The target was the competence protein ComFB from Pseudomonadota.

Target sequence: MVFNFEQVHNYYERLVFEEVAGRARAHPSFTADMLADVACVALNRLPARYVRHDVDMMFYLTEQERQAIELSLEEVLQFAFGFVGARAAKQVA

Starting nanobody, numbered sequentially rather than by an antibody scheme: QLQLVESGGGLVQAGGSMRLSCAASRNIADDEMGWHRQAPGKQRELVAKILSGLIAYADSVKGRFTISRDNTKNTVYLQMNSLKVEDTAVYYCAASKIYWLRYYWGQGTQVTVSS

Predicted complex (target, then binder):
């Protein structure tokens, strides 16, 4: 029997990648490698949530659940950008 | 980047019907499209949404409202039947990508249901 695990992924991966990409304009001094580091820091601060079918899950989120996810993403992304930025500034300054 | 323009709102008597339209500035076949409404002094609430073959309605409108879309015209519709005074609100068209939690919003169209 051949197993197919291609559908298994962390629920937060795409959400974090889209959020980092959307905020990159506000951080023009961040390199592509720094933005990838931001994504790593953010994902490591979010709970592990592996799913197969996130389209159906996301569609059926209540508005309250959607808002809670937005707040969590905001918090971890603010931290992640600050952390990566502060580390880079120490190396320059 | 995505513009949404609502139309079709206005004044209607209770028990009547009205159809809202939302024209999008680009292809929306892969977007989650929806209608939200905000009555005076209340929070904005979801009315209906559509993504591919998935459709969901707020309990307060089930059986009375129908969401649909025409991808060849990049347009989403809300057919509202058996209107009640409590349906009075500004109705907003919303669009989101499946991996983007933020909405693109239209400017809104007023629907007023008189008794």
């Amino acid at each position: 029997m051949v197993f197919n695990f291609e559908q298994v992924h962390n629920y937060y991966e795409r959400l974090v990648f889209e959020e980092v990409a959307g905020r990159a304009r506000a951080h023009p001094s961040f390199t592509a490698d720094m933005l990838a580091d931001v994504a790593c820091v953010a994902l490591n601060r979010l709970p592990a949530r592996y799913v197969r079918h996130d389209v159906d899950m996301m569609f059926y989120l209540t508005e309250q659940e959607r808002q809670a996810i937005e707040l969590s993403l905001e918090e971890v992304l603010q931290f992640a950008f600050g952390f990566v930025g502060a580390r880079a500034a120490k190396q320059v300054a | 980047q995505l513009q949404l323009v609502e139309s079709g709102g206005g004044l209607v008597q209770a028990g009547g019907s009205m159809r809202l339209s939302c024209a999008a500035s680009r292809n929306i076949a892969d977007d989650e499209m929806g209608w939200h409404r905000q009555a005076p002094g209340k929070q904005r609430e979801l009315v209906a949404k559509i993504l591919s073959g998935l459709i969901a309605y707020a309990d307060s409108v089930k059986g009375r409202f129908t969401i649909s879309r025409d991808n060849t015209k990049n347009t989403v519709y809300l057919q509202m039947n058996s209107l009640k005074v409590e349906d009075t609100a500004v109705y907003y068209c919303a669009a989101s990508k499946i991996y983007w939690l933020r909405y693109y919003w239209g400017q809104g169209t007023q629907v007023t249901v008189s008794s």

Every structure and binding outcome here came from a prediction, not a measurement.

The first trial, tyrosine 99 to aspartate in the nanobody's CDR3, was worth a look because it didn't move predicted binding. Neither version could be placed reliably on the target, so there were no contacts to compare. The starting sequence remained the working design.

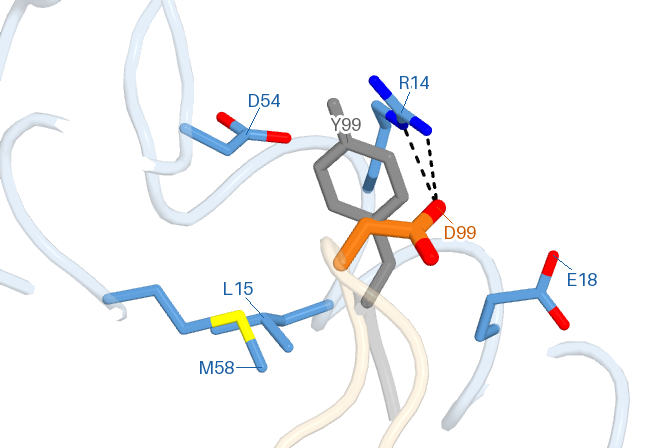
Tyrosine 99 to aspartate, with the old side chain in gray, the new one in orange, and target residues Arg14, Leu15, Glu18, Asp54 and Met58 in blue. These views use one predicted model apiece and draw its polar contacts as dashes; only those that persist from model to model count as bonds in the text.

Leucine 51 to glycine, in CDR2, likely disfavored complex formation. Glycine removes a hydrophobic side chain and loosens the backbone. Either could have mattered, but both poses were too uncertain to tell. Leu51 stayed.

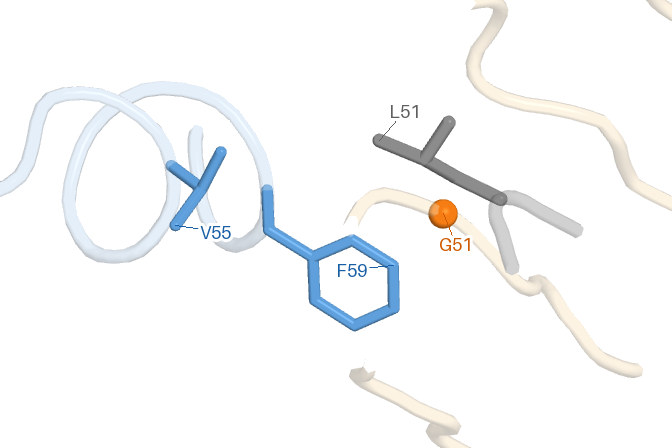
Leucine 51 to glycine, shown with target Val55 and Phe59.

The tyrosine 103 to aspartate change, in CDR3, hurt predicted binding. An aromatic ring gave way to a short, negatively charged side chain, with no dependable pose on either side to explain the cost. The substitution was dropped.

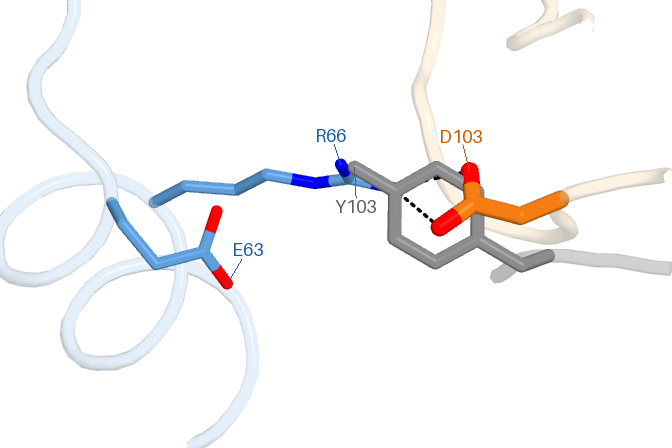
Tyrosine 103 to aspartate, shown with target Glu63 and Arg66.

With lysine 49 to isoleucine in CDR2, the complex's computed strength stayed about as before. Trading a positive charge for a branched hydrocarbon left the nanobody's placement unresolved, and Lys49 was retained.

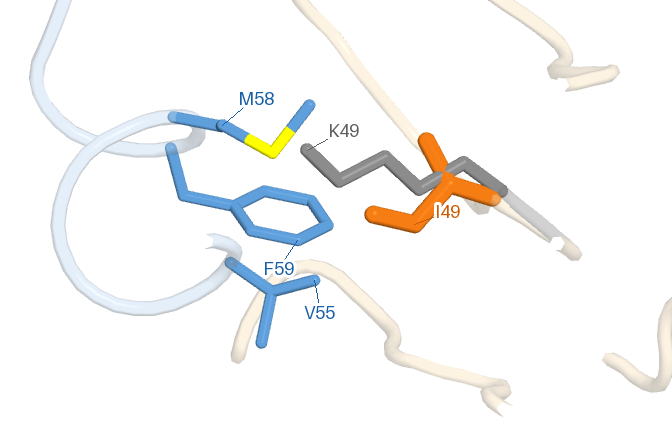
Lysine 49 to isoleucine, with the old binder laid onto the new pose beside target Val55, Met58 and Phe59.

Next to the working design, a variant combining lysine 49 to arginine with isoleucine 55 to leucine was predicted to bind worse. Both CDR2 substitutions were conservative, and neither could be blamed alone. No trustworthy pose emerged, and the pair was set aside.

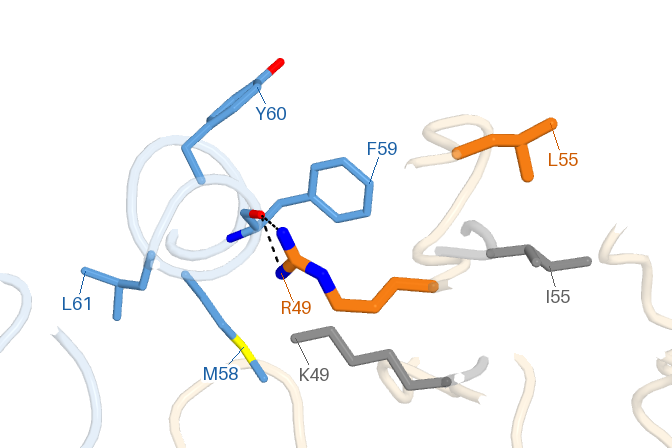
Lysine 49 to arginine and isoleucine 55 to leucine, shown with target Met58, Phe59, Tyr60 and Leu61.

Isoleucine 55 to tryptophan merited a look because it left expected binding about where it was. The much larger ring did not settle the nanobody onto a definite site, and the working design was unchanged.

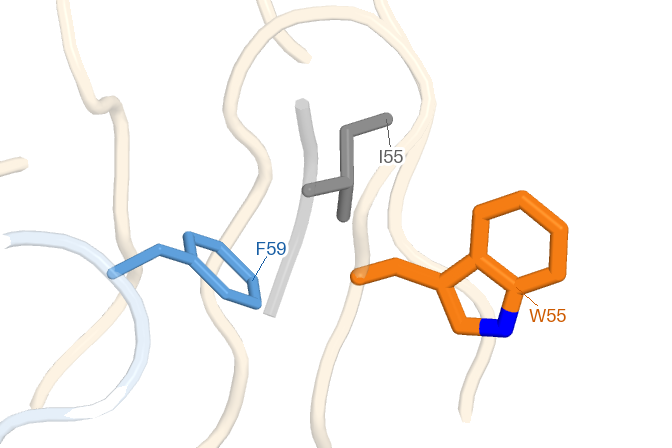
Isoleucine 55 to tryptophan, shown with target Phe59.

Leucine 54 to lysine, also in CDR2, likely favored complex formation. Where the leucine version had no clear placement, this one docked convincingly. Lys54 formed a salt bridge with the target's Asp56 and rested against both that residue and Phe59. Lysine plausibly suited the spot because its hydrocarbon stem can lie along a ring while its charged tip reaches an acid. This variant became the working design.

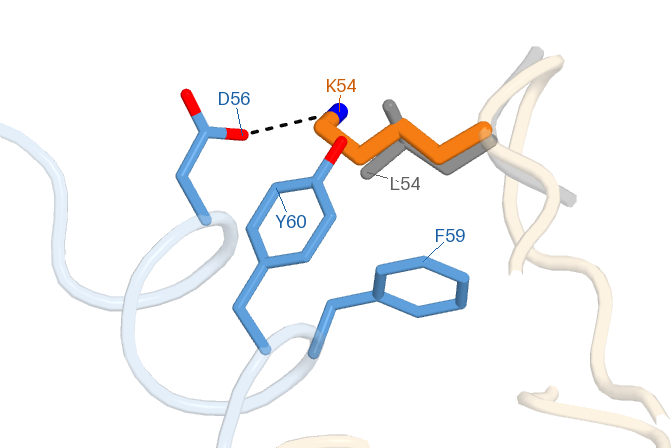
Leucine 54 to lysine, shown with target Asp56, Phe59 and Tyr60.

The tyrosine 99 to glutamate change hurt modelled binding. In the newly defined pose, Tyr99 lay against the target's Arg14 and Asp54 and hydrogen-bonded to the latter. With glutamate, the pose became uncertain again. An acid might have paired with the arginine, but it may also have been repelled by the aspartate. Tyr99 was kept.

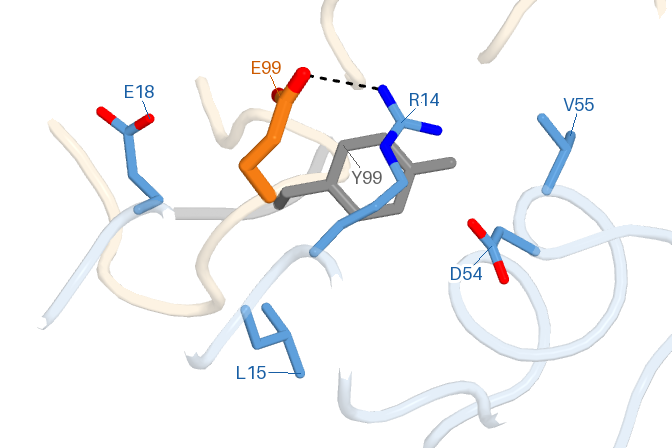
Tyrosine 99 to glutamate, shown with target Arg14, Leu15, Glu18, Asp54 and Val55.

Owing to tyrosine 99 to arginine, the predicted complex weakened. The opposite charge also cost the design its reliable pose and was discarded. With target Arg14 and Asp54 both close by, either charge would probably meet a like-charged neighbor. The earlier aspartate may have made no difference because there was no settled interface to disturb.

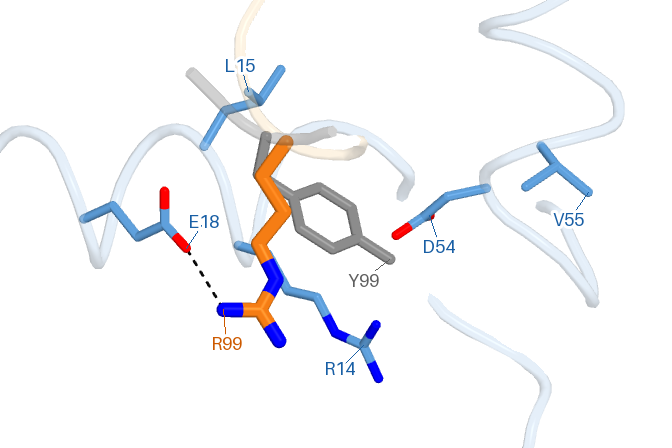
Tyrosine 99 to arginine, shown with target Arg14, Leu15, Glu18, Asp54 and Val55.

Compared with the working design, the serine 96 to glutamate variant was predicted to bind far worse. Ser96, in CDR3, had hydrogen-bonded to the target's Arg66, and the variant could not be placed with confidence. Glutamate looks like a natural partner for arginine, so that contact did not explain the size of the drop. Perhaps a charge was hard to accommodate in this part of the interface. The substitution was rejected.

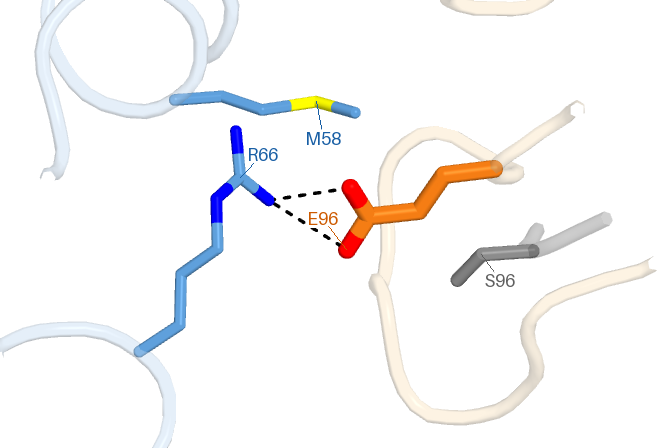
Serine 96 to glutamate, shown with target Met58 and Arg66.

Lysine 54 to histidine deserved a look because it impaired predicted binding. Lysine's contacts with target Asp56 and Phe59 gave way to an uncertain pose. Histidine is shorter and mostly uncharged at neutral pH, so, like the original leucine, it probably could not supply the salt bridge. Lys54 stayed.

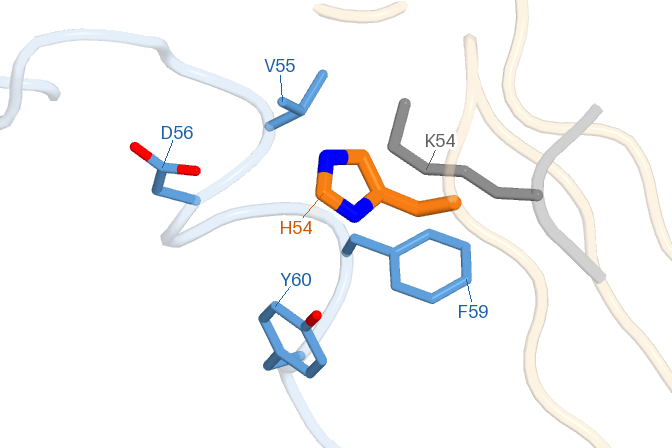
Lysine 54 to histidine, shown with target Val55, Asp56, Phe59 and Tyr60.

Isoleucine 50 to methionine likely left complex formation unaffected. Both side chains only grazed the target's Phe59, so exchanging one hydrophobic residue for another at this CDR2 position had little to act on. The working design kept Ile50.

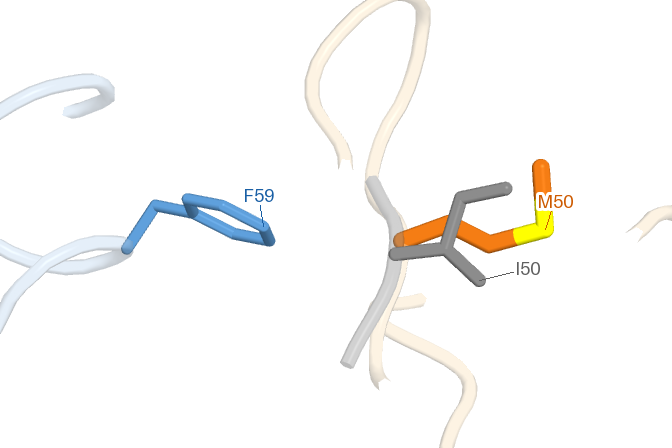
Isoleucine 50 to methionine, shown with target Phe59.

The paired CDR3 change of leucine 101 to isoleucine and tyrosine 103 to arginine helped predicted binding. Ile101 kept leucine's backbone hydrogen bond to target Arg66 and its packing against Arg66, Ile69 and Glu70, while exchanging Leu15 for Leu73. Tyr103 had hydrogen-bonded to target Glu63 and Arg66. Arg103 instead made a salt bridge with Glu63, though it also lay against the like-charged Arg66.

Elsewhere, the binder's Leu46 and Lys54 reached target Glu63 and Tyr60, respectively, and Tyr99 gained a hydrogen bond to target Arg14. The salt bridge was a tempting explanation, since aspartate at 103 had fared poorly, but neither substitution was tested alone. Both entered the working design.

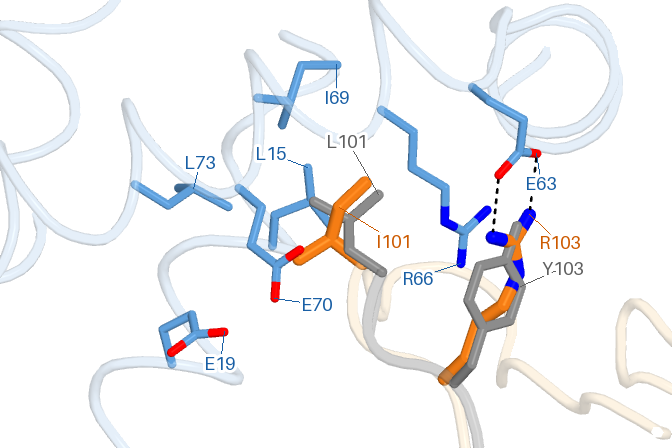
Leucine 101 to isoleucine and tyrosine 103 to arginine, shown with target Leu15, Glu63, Arg66, Ile69, Glu70 and Leu73.

After glutamate 32 to leucine in CDR1, the modelled complex remained about as strong as before. Leucine preserved the contact with target Met58 but gave up a salt bridge to Arg66. That bridge apparently added little, or the more hydrophobic side chain made up for it. Glu32 was retained.

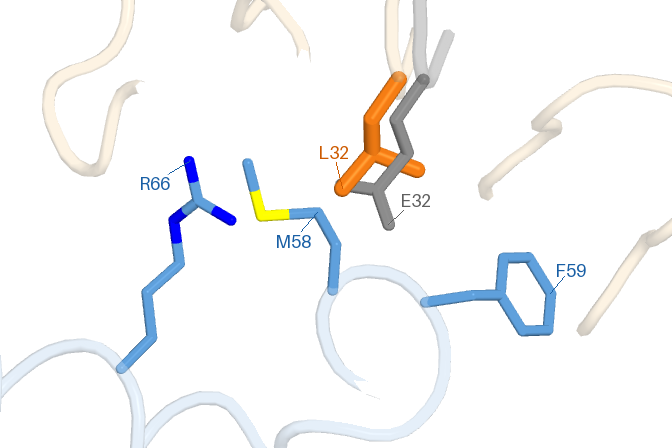
Glutamate 32 to leucine, shown with target Met58, Phe59 and Arg66.

Next to the working design, the alanine 56 to arginine variant was expected to bind about equally well. In CDR2, alanine had touched target Phe59, and arginine reached Tyr60 too. Meanwhile, the binder's Arg102 lost its salt bridge to target Glu74. The gain and loss may have cancelled, and Ala56 stayed.

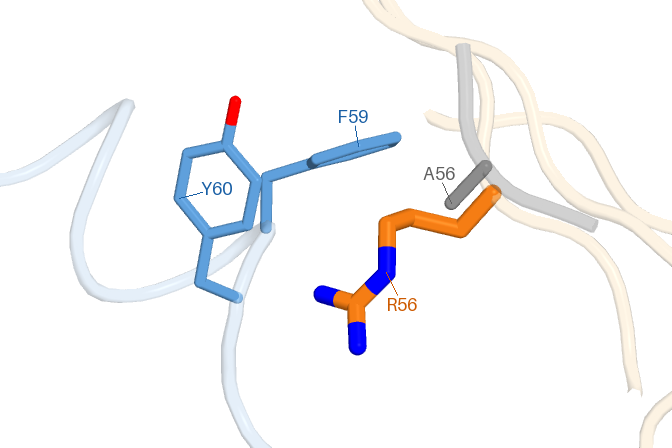
Alanine 56 to arginine, shown with target Phe59 and Tyr60.

Isoleucine 98 to leucine together with arginine 102 to lysine was worth a look because predicted binding hardly moved. Leu98 added target Met58 to the existing contact with Val55. Lys102 rested against target Glu70 but lacked arginine's salt bridges to Glu19, Glu70 and Glu74, and it remained near the like-charged Arg23. The binder's Leu51 also gained target Met58, while Leu46 lost target Glu63. Extra packing may have offset the missing bridges, or they may have been worth little. Neither substitution was carried forward.

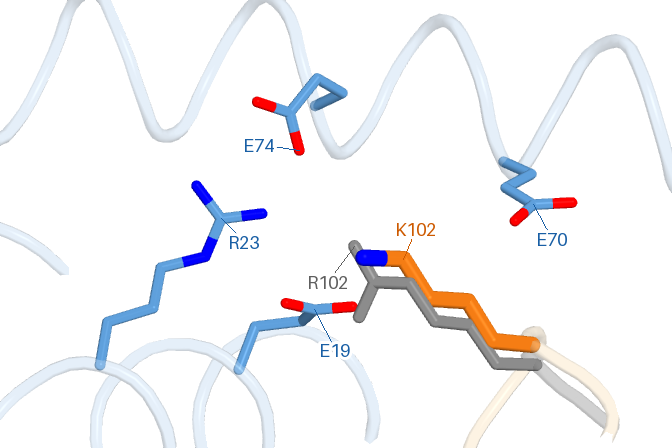
Arginine 102 to lysine, shown with target Glu19, Arg23, Glu70 and Glu74.

Tyrosine 99 to glutamine likely made little difference to complex formation. Glutamine still leaned on target Arg14, though without tyrosine's hydrogen bond to it or the contact with Asp54. The ring thus seemed dispensable in this design, which suggested that charge had been the trouble with glutamate and arginine. Tyr99 remained.

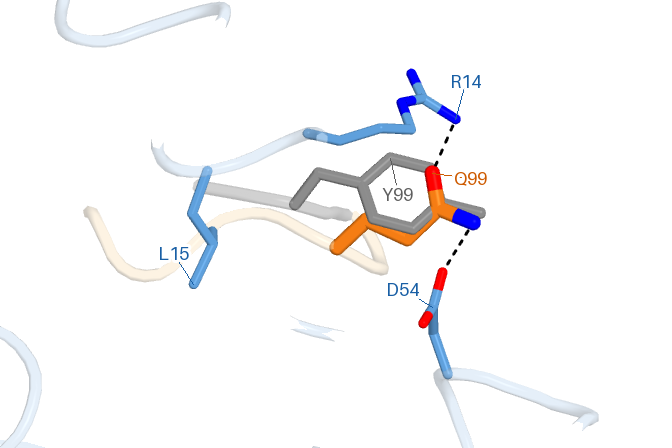
Tyrosine 99 to glutamine, shown with target Arg14, Leu15 and Asp54.

The serine 96 to glutamine change helped computed binding. Serine's hydrogen bond to target Arg66 was replaced by packing against Met58. The binder also lost Glu32's salt bridge and Ile101's packing with target Arg66, along with Tyr99's hydrogen bond to target Arg14. Glutamine is about the size of glutamate, so their opposite outcomes suggested that reaching the hydrophobic methionine paid off when the side chain carried no negative charge. Gln96 joined the working design.

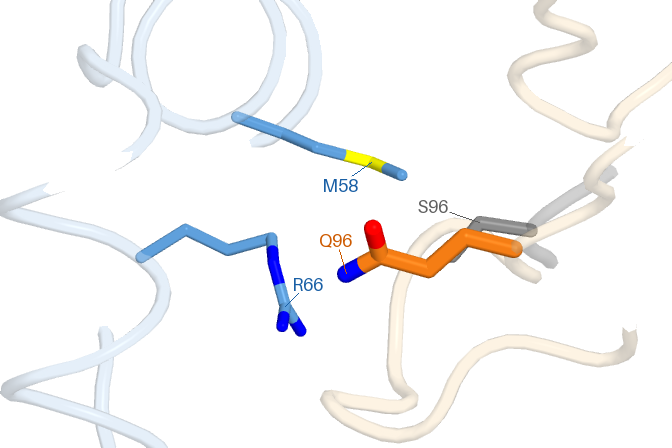
Serine 96 to glutamine, shown with target Met58 and Arg66.

Owing to tryptophan 100 to serine in CDR3, the predicted complex strengthened. Tryptophan had lain against target Glu18, whereas serine only brushed Leu15 and Glu19. The neighboring Ile101 gained target Glu19 but lost Ile69 and its backbone hydrogen bond to Arg66, and Lys54 lost target Tyr60. These contacts did not account for the improvement, though shedding a bulky ring may have let the loop sit more comfortably. Ser100 was kept.

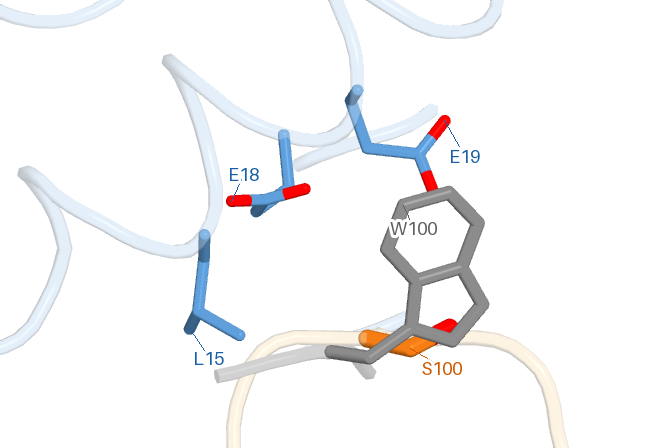
Tryptophan 100 to serine, shown with target Leu15, Glu18 and Glu19.

That variant was the best design overall, carrying Lys54, Gln96, Ser100, Ile101 and Arg103. It had a confidently modelled interface and was predicted to bind far better than the start.

Final sequence: QLQLVESGGGLVQAGGSMRLSCAASRNIADDEMGWHRQAPGKQRELVAKILSGKIAYADSVKGRFTISRDNTKNTVYLQMNSLKVEDTAVYYCAAQKIYSIRRYWGQGTQVTVSS

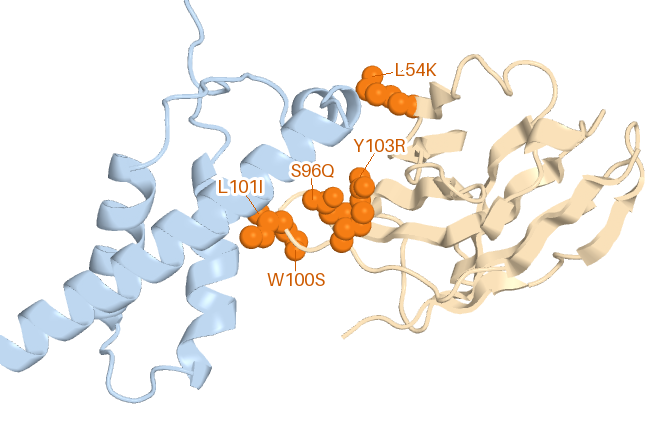
The whole final complex, with the target in pale blue, the binder in pale orange, and side chains that differ from the start as orange spheres.

On this largely helical face of ComFB, the predictions favored a binder that covered the hydrophobic patch of Val55, Met58 and Phe59 and offered positive charges to nearby acids. The binder's Lys49, Leu51, Lys54 and Ala56 gathered around target Phe59, with Lys49 hydrogen-bonding to its backbone, while Glu32, Leu51, Gln96 and Ile98 covered target Met58. The clearest preferences were for a long, positive side chain at 54 to meet target Asp56, an uncharged one with some reach at 96, and a small one at 100. Position 99 suited a neutral, polar residue beside target Arg14 and Asp54. Ile101 and Arg103 were favored as a pair, the first lying against target Leu73 and neighboring glutamates, the second bridging to target Glu63.

The predictions argued against acids at 96 and 103, either charge at 99 once the nanobody was docked, histidine at 54 and glycine at 51. They also did not reward every salt bridge equally: the one from Lys54 appeared central, while those from Glu32 and Arg102 could be traded away with little change in expected binding.